Engineer: The target is a zinc ribbon domain-containing protein from Chryseobacterium.

Target sequence: MDQEVIDYIRNYFGNLMTDDEQSALKYHMYTSKTSEDSQMRRMMIERGWINQDPEVMKLLKNGYEEFEQNTMKRIMTETPEKIFFNNCPECGKLARTPLAKQCRHCGHSWRDE

Starting minibinder: NELEKNNLELFEFLEELYNLKKKLDEESVKKIVEVYEKIMEKAKYVSKEAREFAKYIFKFLGVEEVVEIVQ

Folding the sequences together gives this model.
């Protein structure tokens, strides 16, 4: 699966992830640029934004990239109809967001459509 | 202490952004722009590390792509 599609689903259809999958994503997101002993990391833990339950950590055992691929494959297998792929009507390539009205590739605009 | 308060508030805004982007519609776009503007203002009063983290989260979540829809 192309990274562009993975990013699109991750960014705009995160409600299709399970609670454990969302926790795994947030674990990666919040720990990637914070050090273990920082005040920022401690605040995130105290607020419950970082979940380290065994089920969550198991999803990440082979790294974030494999987790992301597995999660998106599951979503596309189980609920593909719940994703709106906003493909440009002119060139067919995926727009930046589900609500974009202009193509990032060819410049075609469909704001009035 | 004030810096820590501002850092925490920035992270609360970032968490709000994450939750708003999970289901993007016309209403959530308006709220995302509002929260984005609060983050940009709050960023003036946070640590350098908190500012860099916010930039990373913006890239990871594609926040600026959504803000550009409105502009």
């Amino acid at each position: 699966m192309d990274q562009e599609v993975i990013d699109y689903i991750r960014n705009y259809f995160g409600n299709l992830m399970t609670d454990d999958e969302q926790s795994a994503l947030k674990y990666h997101m919040y720990t990637s640029k914070t050090s273990e002993d920082s005040q920022m990391r401690r605040m995130m833990i105290e607020r419950g934004w970082i979940n380290q339950d065994p089920e969550v950590m198991k999803l990440l055992k082979n790294g974030y990239e494999e987790f992301e691929q597995n999660t998106m494959k599951r979503i596309m297998t189980e609920t593909p109809e719940k994703i709106f792929f906003n493909n440009c009507p002119e060139c067919g390539k995926l727009a930046r967001t589900p609500l974009a009205k202009q193509c990032r590739h060819c410049g075609h605009s469909w704001r009035d459509e | 202490n004030e810096l820590e308060k501002n850092n925490l508030e920035l992270f609360e805004f970032l968490e709000e952004l994450y939750n708003l982007k999970k289901k993007l519609d016309e209403e959530s776009v308006k709220k995302i722009v509002e929260v984005y503007e609060k983050i940009m203002e709050k960023a003036k009063y946070v640590s350098k590390e908190a500012r860099e983290f916010a930039k990373y989260i913006f890239k990871f979540l594609g926040v600026e792509e959504v803000v550009e829809i409105v502009q």

All structures and binding outcomes here come from computed predictions, not measurements.

The first round is D25→N, at a binder loop residue that grazes target L99. Does it weaken or strengthen binding?

Analyst: Neither; predicted binding is steady. Asparagine also just brushes L99, so the charge seems to matter little. The starting design remains the incumbent, the one each edit is made on.

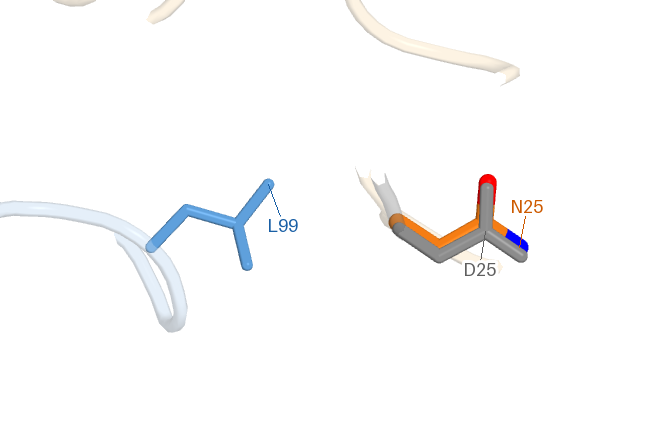
D25→N beside target L99, with the old side chain gray, the new one orange and the target blue. Here and below, any dashes link polar atoms that lie close in one sampled model; a bond that most other predictions lack is treated as absent in the text.

Engineer: Next come F11→W, E12→W and K22→T. Binder F11 rests on target M40, M43, M44 and W49, binder E12 salt-bridges target R47, and binder K22 hydrogen-bonds to target G14, N15 and Q22. Is this predicted to be the better binder?

Analyst: No, predicted far worse, with no reliable placement on the target. Adjacent tryptophans may crowd the interface, but no edit can be singled out.

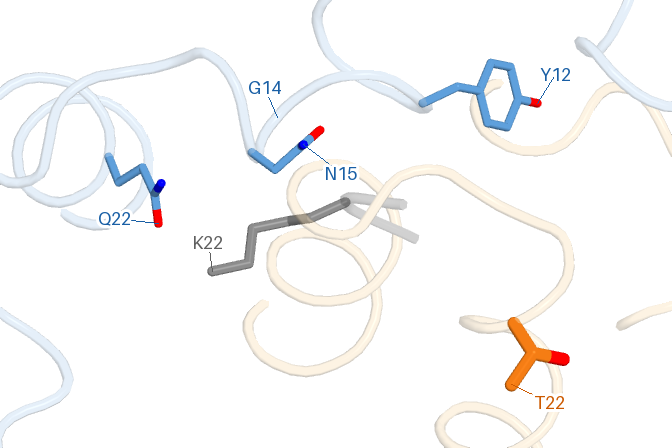
K22→T laid onto the earlier pose, near target Y12, G14, N15 and Q22.

Engineer: Should K22→L alone, at that same hydrogen-bonding site, bind worse than the incumbent?

Analyst: No, it is expected to bind about the same, and the incumbent stays. Leucine keeps the backbone bonds to target G14 and N15 and leans on Q22, so lysine's side-chain hydrogen bond looks dispensable.

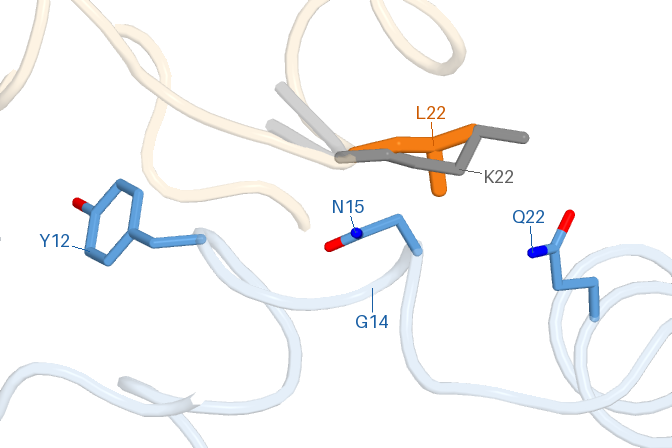
K22→L with target Y12, G14, N15 and Q22.

Engineer: Now E12→I, L61→V and E68→R. The binder's glutamates pair with target R47 and R96 respectively, and its leucine touches target M29. Does affinity go up or down?

Analyst: Down, in the prediction. Binder I12 still touches target W49, but both salt bridges vanish, valine hardly reaches M29, and the new arginine sits near positive R96. Poorer charge matching and looser packing could both contribute.

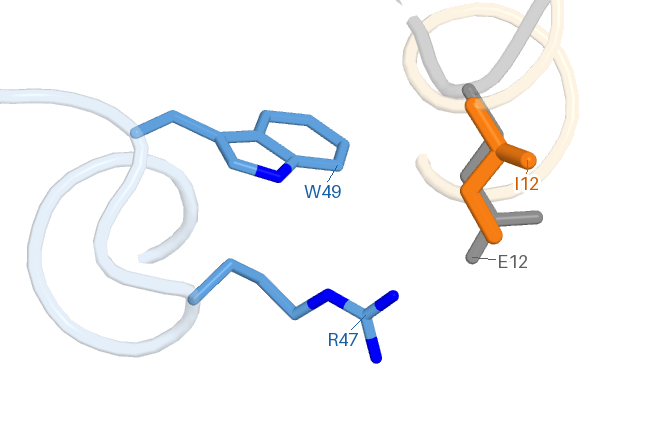
E12→I with target R47 and W49.

Engineer: Binder F53, in helix 3, lies against target Y30, T34 and M44. Does F53→Y compromise recognition?

Analyst: No, modelled recognition is about unchanged, so the incumbent holds. Tyrosine hydrogen-bonds to the backbone of target M29 and contacts K33, T34 and M44. Packing lost elsewhere may offset the new bond.

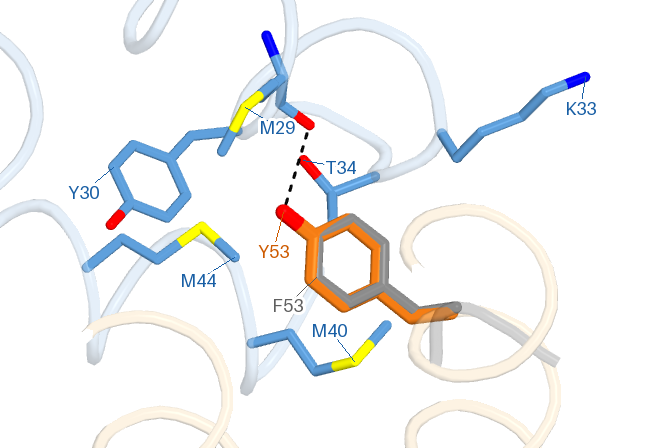
F53→Y among target M29, Y30, K33, T34, M40 and M44.

Engineer: True or false: D25→V, back at the fringe of target L99, would outperform the incumbent.

Analyst: False, a tie is predicted. Valine also only skims L99, although binder E26 now rests there. Position 25 seems too peripheral to reward a hydrophobic side chain.

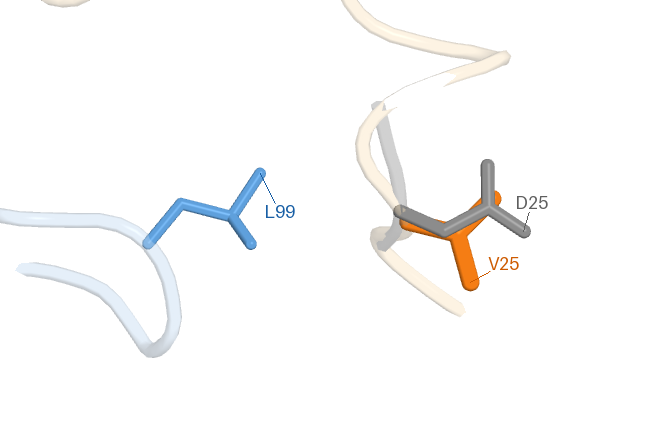
D25→V beside target L99.

Engineer: Take K22→Q, E49→D and F60→I. Binder K22 holds target G14 and N15, binder E49 grazes target M40, and binder F60 nestles among target R10, L25, H28, M29 and Y64. Does binding weaken or strengthen?

Analyst: It is predicted to weaken. Isoleucine keeps a backbone bond to R10 but packs only against M29, glutamine loses the bonds to G14 and N15, and aspartate stays marginal. The losses at binder positions 22 and 60 are both plausible causes.

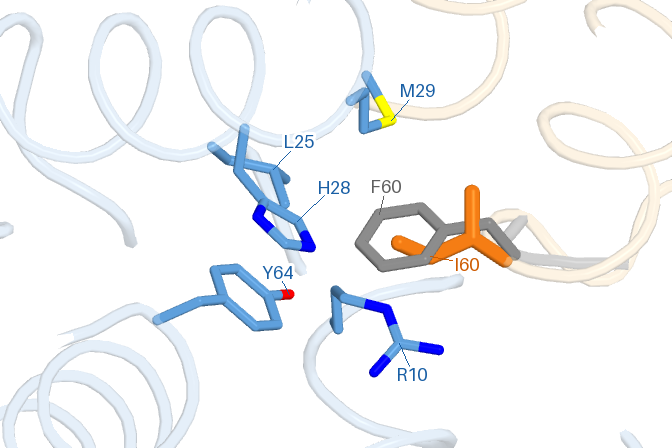
F60→I with target R10, L25, H28, M29 and Y64.

Engineer: Binder E65, in helix 4, leans on target R96. Is E65→D predicted to bind better?

Analyst: No, predicted comparable, and it is not kept. Aspartate adds a salt bridge to R96, perhaps balanced by packing lost at target N15 and P98.

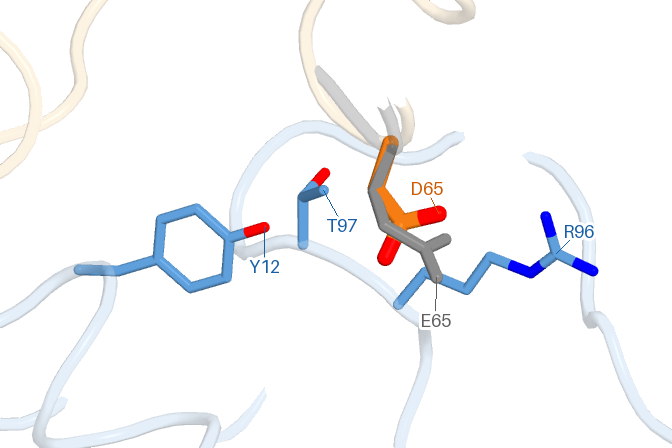
E65→D with target Y12, R96 and T97.

Engineer: Consider Y18→E, F60→P and L61→F. Binder Y18 covers target L25, K26 and M29, and binder F60 and L61 also meet that methionine. Should this bind worse than the incumbent?

Analyst: Yes, far worse by prediction. Glutamate makes no lasting contact, proline merely brushes target N11 and Y12, and the new phenylalanine lies on Y12. The hydrophobic patch around M29 probably loses much of its cover, and proline may also distort helix 3.

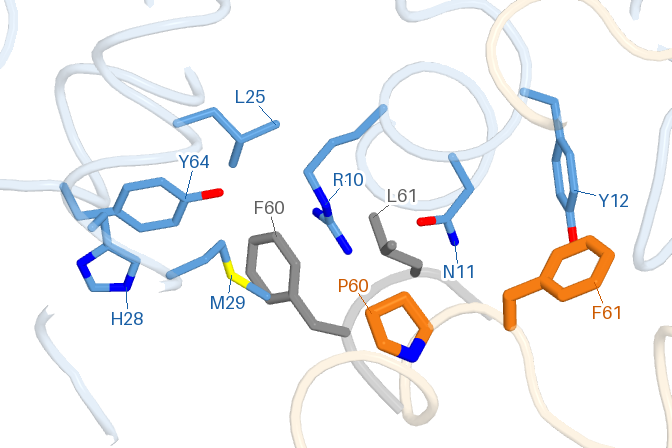
F60→P and L61→F with target R10, N11, Y12, L25, H28, M29 and Y64.

Engineer: K22→S, D25→T and F60→K alter the residues by target G14, L99 and the R10 pocket, respectively. Do they push affinity up or down?

Analyst: Computed affinity goes down. Serine retains the backbone bonds and threonine remains peripheral. Lysine reaches target M29 and Y64 but no longer L25 or H28, and brings positive charge near R10. That mismatch is a reasonable suspect, though it is not isolated.

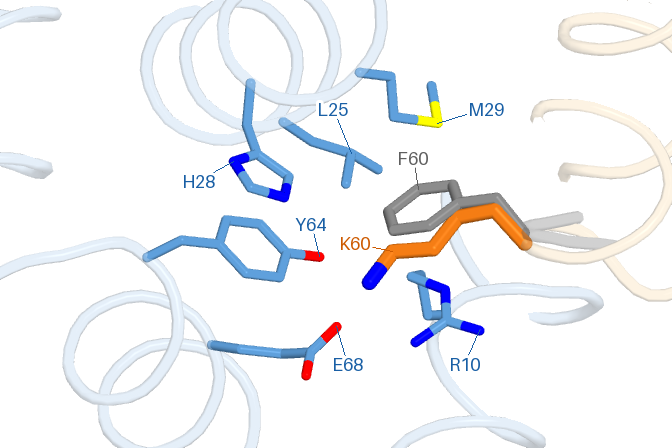
F60→K with target R10, L25, H28, M29, Y64 and E68.

Engineer: Binder K21 only lightly touches target N11 and Y12. Does K21→E compromise recognition?

Analyst: Yes, predicted recognition suffers greatly. Glutamate finds no stable partner, binder K22 loses its hold on target G14, and binder Y18 leaves target L25. A negative charge here may unsettle the neighbouring contacts, even though the original side chain touches so little.

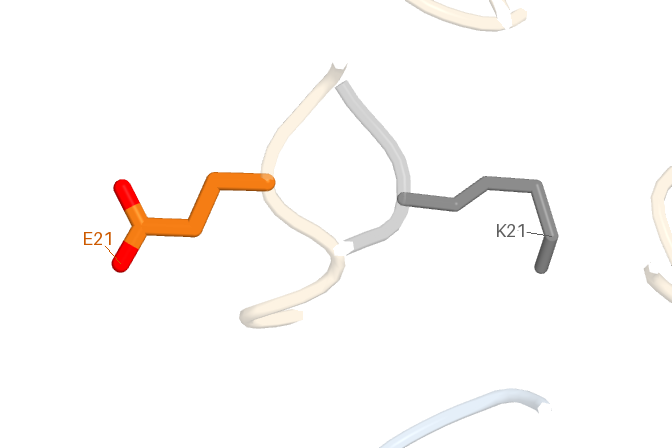
K21→E, with the old binder laid onto the new pose and no target residue close enough to draw.

Engineer: Binder L8 sits on target M43 and R47, binder E12 pairs with that arginine, and binder F60 fills the pocket by target R10. True or false: L8→E, E12→S and F60→L together would outperform the incumbent.

Analyst: False, they are predicted to underperform badly. Glutamate keeps M43, but serine and leucine have no consistent contacts. The binder shifts, gaining bonds to target Q39 while its E15 loses target K26 and Y30. Loosening helices 1 and 3 together may let it slide.

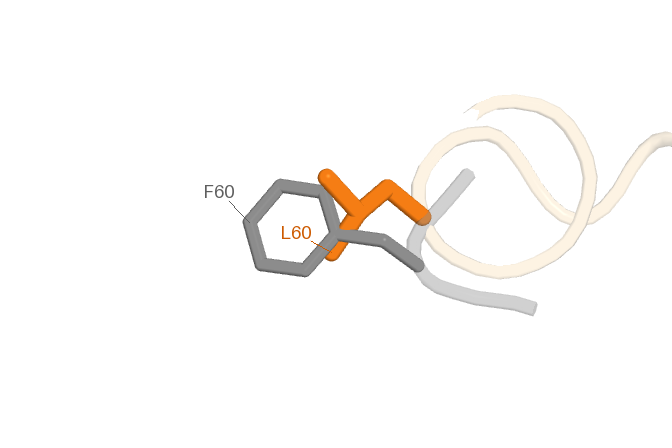
F60→L, with the old binder laid onto the new pose and no target residue within drawing range.

Engineer: F53→L replaces the ring lying on target Y30, T34 and M44. Does that weaken or strengthen binding?

Analyst: It strengthens predicted binding and gives a new incumbent. Leucine contacts target Y30, K33 and M44, while binder E15, E49 and A50 gain packing on target Y30, T34 and M40, respectively. A smaller side chain than phenylalanine or tyrosine may let its neighbours settle closer.

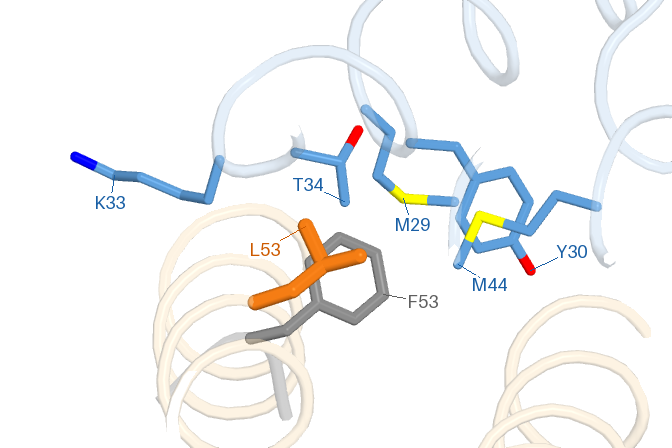
F53→L among target M29, Y30, K33, T34 and M44.

Engineer: In this incumbent, binder E65 just skirts target Y12, R96, T97 and R104. Is E65→D predicted to be better here?

Analyst: No, predicted comparable, so glutamate stays. Aspartate forms the R96 salt bridge, but such pairs often gain little over contact with water.

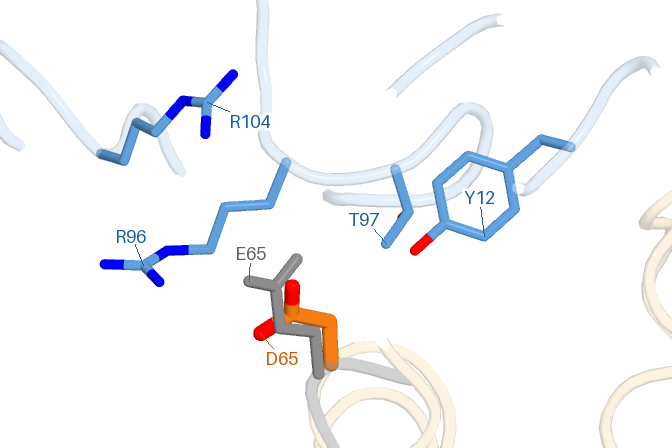
E65→D with target Y12, R96, T97 and R104.

Engineer: Should K21→M, replacing the lysine that brushes target N11 and Y12, bind worse than the incumbent?

Analyst: No, it is expected to bind better, and it is carried forward with F53→L. Methionine settles against target Y12. Binder K23 and L24 gain contact with target N15 and P98, respectively, and the backbone of binder G62 bonds to Y12. A flexible nonpolar chain probably suits that aromatic ring better than either charge does.

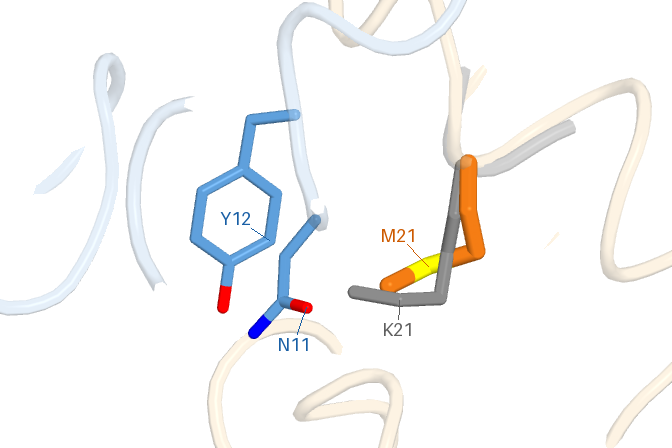
K21→M with target N11 and Y12.

Engineer: Binder E65 now both rests on target R96 and salt-bridges it. Does E65→D move affinity up or down in this setting?

Analyst: Neither direction, the prediction suggests, and the incumbent stands. Aspartate gives up the packing but keeps the bridge, so either acid seems to serve.

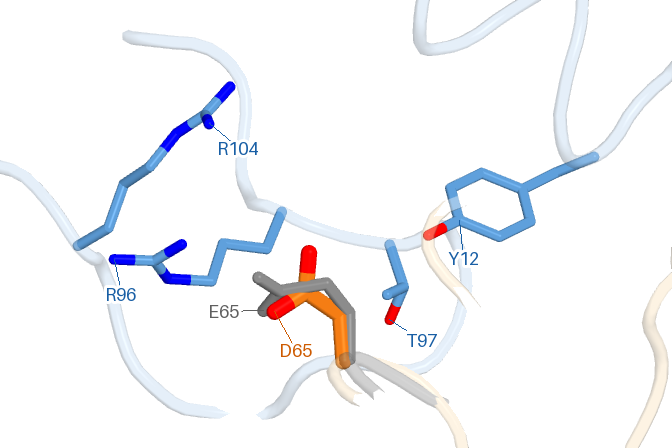
E65→D near target Y12, R96, T97 and R104.

Engineer: Binder L8 currently touches target M43, R47 and W49. Does L8→W compromise recognition?

Analyst: Yes, modelled recognition is worse. Tryptophan touches the same residues, so the contacts do not explain the drop.

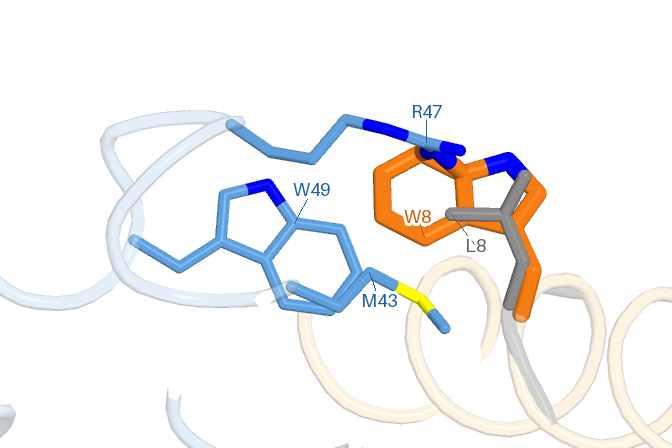
L8→W with target M43, R47 and W49.

Engineer: Binder F11 now lies on target Y30, M40, M44 and W49, binder D25 grazes target L99, and binder E65 pairs with target R96. True or false: F11→L, D25→N and E65→D together would outperform the incumbent.

Analyst: True, by prediction, and all three are kept. Leucine fits among target M40, M43, M44 and W49, asparagine stays peripheral, and aspartate holds the bridge. Binder Y18 and Y56 also gain contact with target M29. The smaller leucine may allow closer seating, but although the other edits are neutral alone in earlier rounds, the gain can only be assigned to the combination.

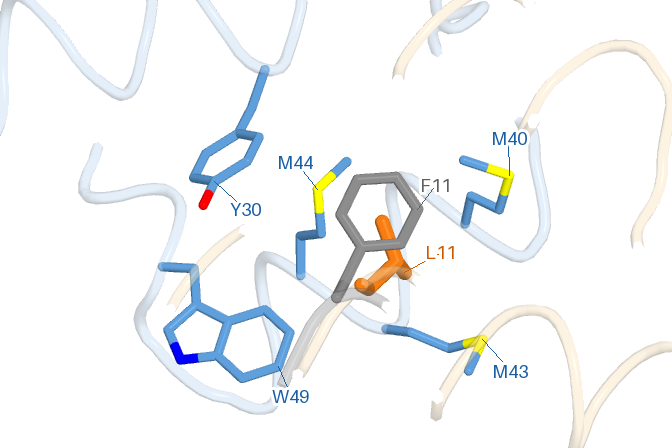
F11→L among target Y30, M40, M43, M44 and W49.

Engineer: Now Y18→L, K22→S and F60→K. The old residues meet the target at L25, K26 and M29, at G14, N15 and Q22, and in the R10 pocket, respectively. Does binding weaken or strengthen?

Analyst: Predicted binding weakens sharply. Leucine trades target L25 for Y30, and serine keeps only the backbone bond to N15. Lysine bonds to target Y64 and salt-bridges the target's E68, yet sits near positive R10 and loses L25 and H28. The new polar contacts apparently cannot repay the combined losses.

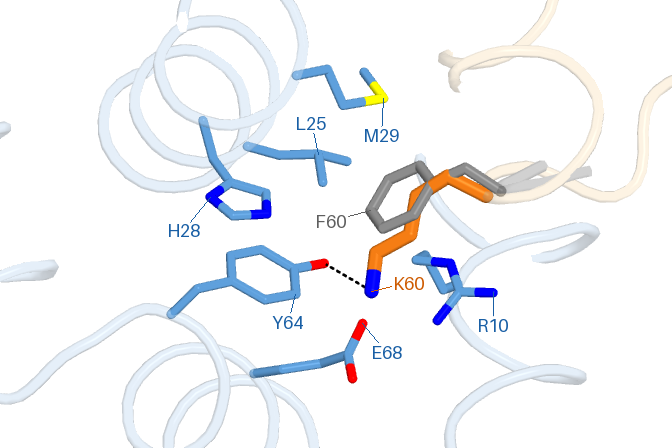
F60→K among target R10, L25, H28, M29, Y64 and E68.

Engineer: Which design ranks best overall?

Analyst: The one carrying F11→L, K21→M, D25→N, F53→L and E65→D. It has a confidently modelled interface and is predicted to bind far better than the start.

Its sequence: NELEKNNLELLEFLEELYNLMKKLNEESVKKIVEVYEKIMEKAKYVSKEARELAKYIFKFLGVEDVVEIVQ

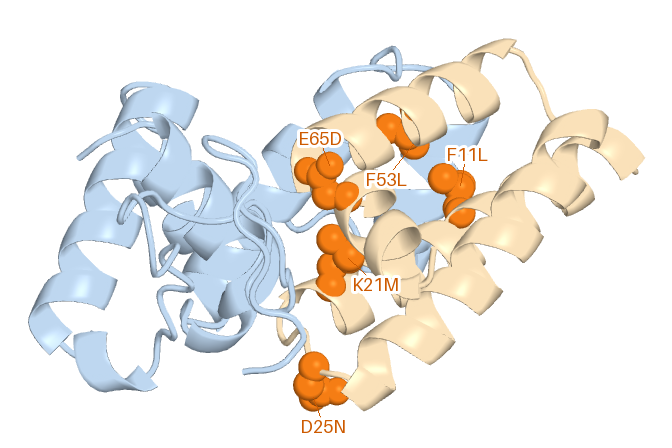
The whole final complex, with the target pale blue, the binder pale orange and side chains that differ from the start as orange spheres.

Engineer: What does this target want from a binder?

Analyst: The predictions favor medium-sized hydrophobic side chains against the target's M40, M43, M44 and W49 surface, with leucine at binder positions 8, 11 and 53. They also favor methionine at binder position 21, against target Y12. Around target L25 and M29 they favor keeping the binder's aromatic Y18 and F60, though every replacement of those comes with other edits.

The preferred design pairs acids at binder positions 12, 15 and 65 with target R47, K26 and R96, respectively. Binder position 22 seems to contribute mainly through its backbone, and position 25 is tolerant. The predictions argue against glutamate at binder position 21 and tryptophan at 8, and, less directly, against losing the ring at 60 or placing positive charge beside target R10 or R96.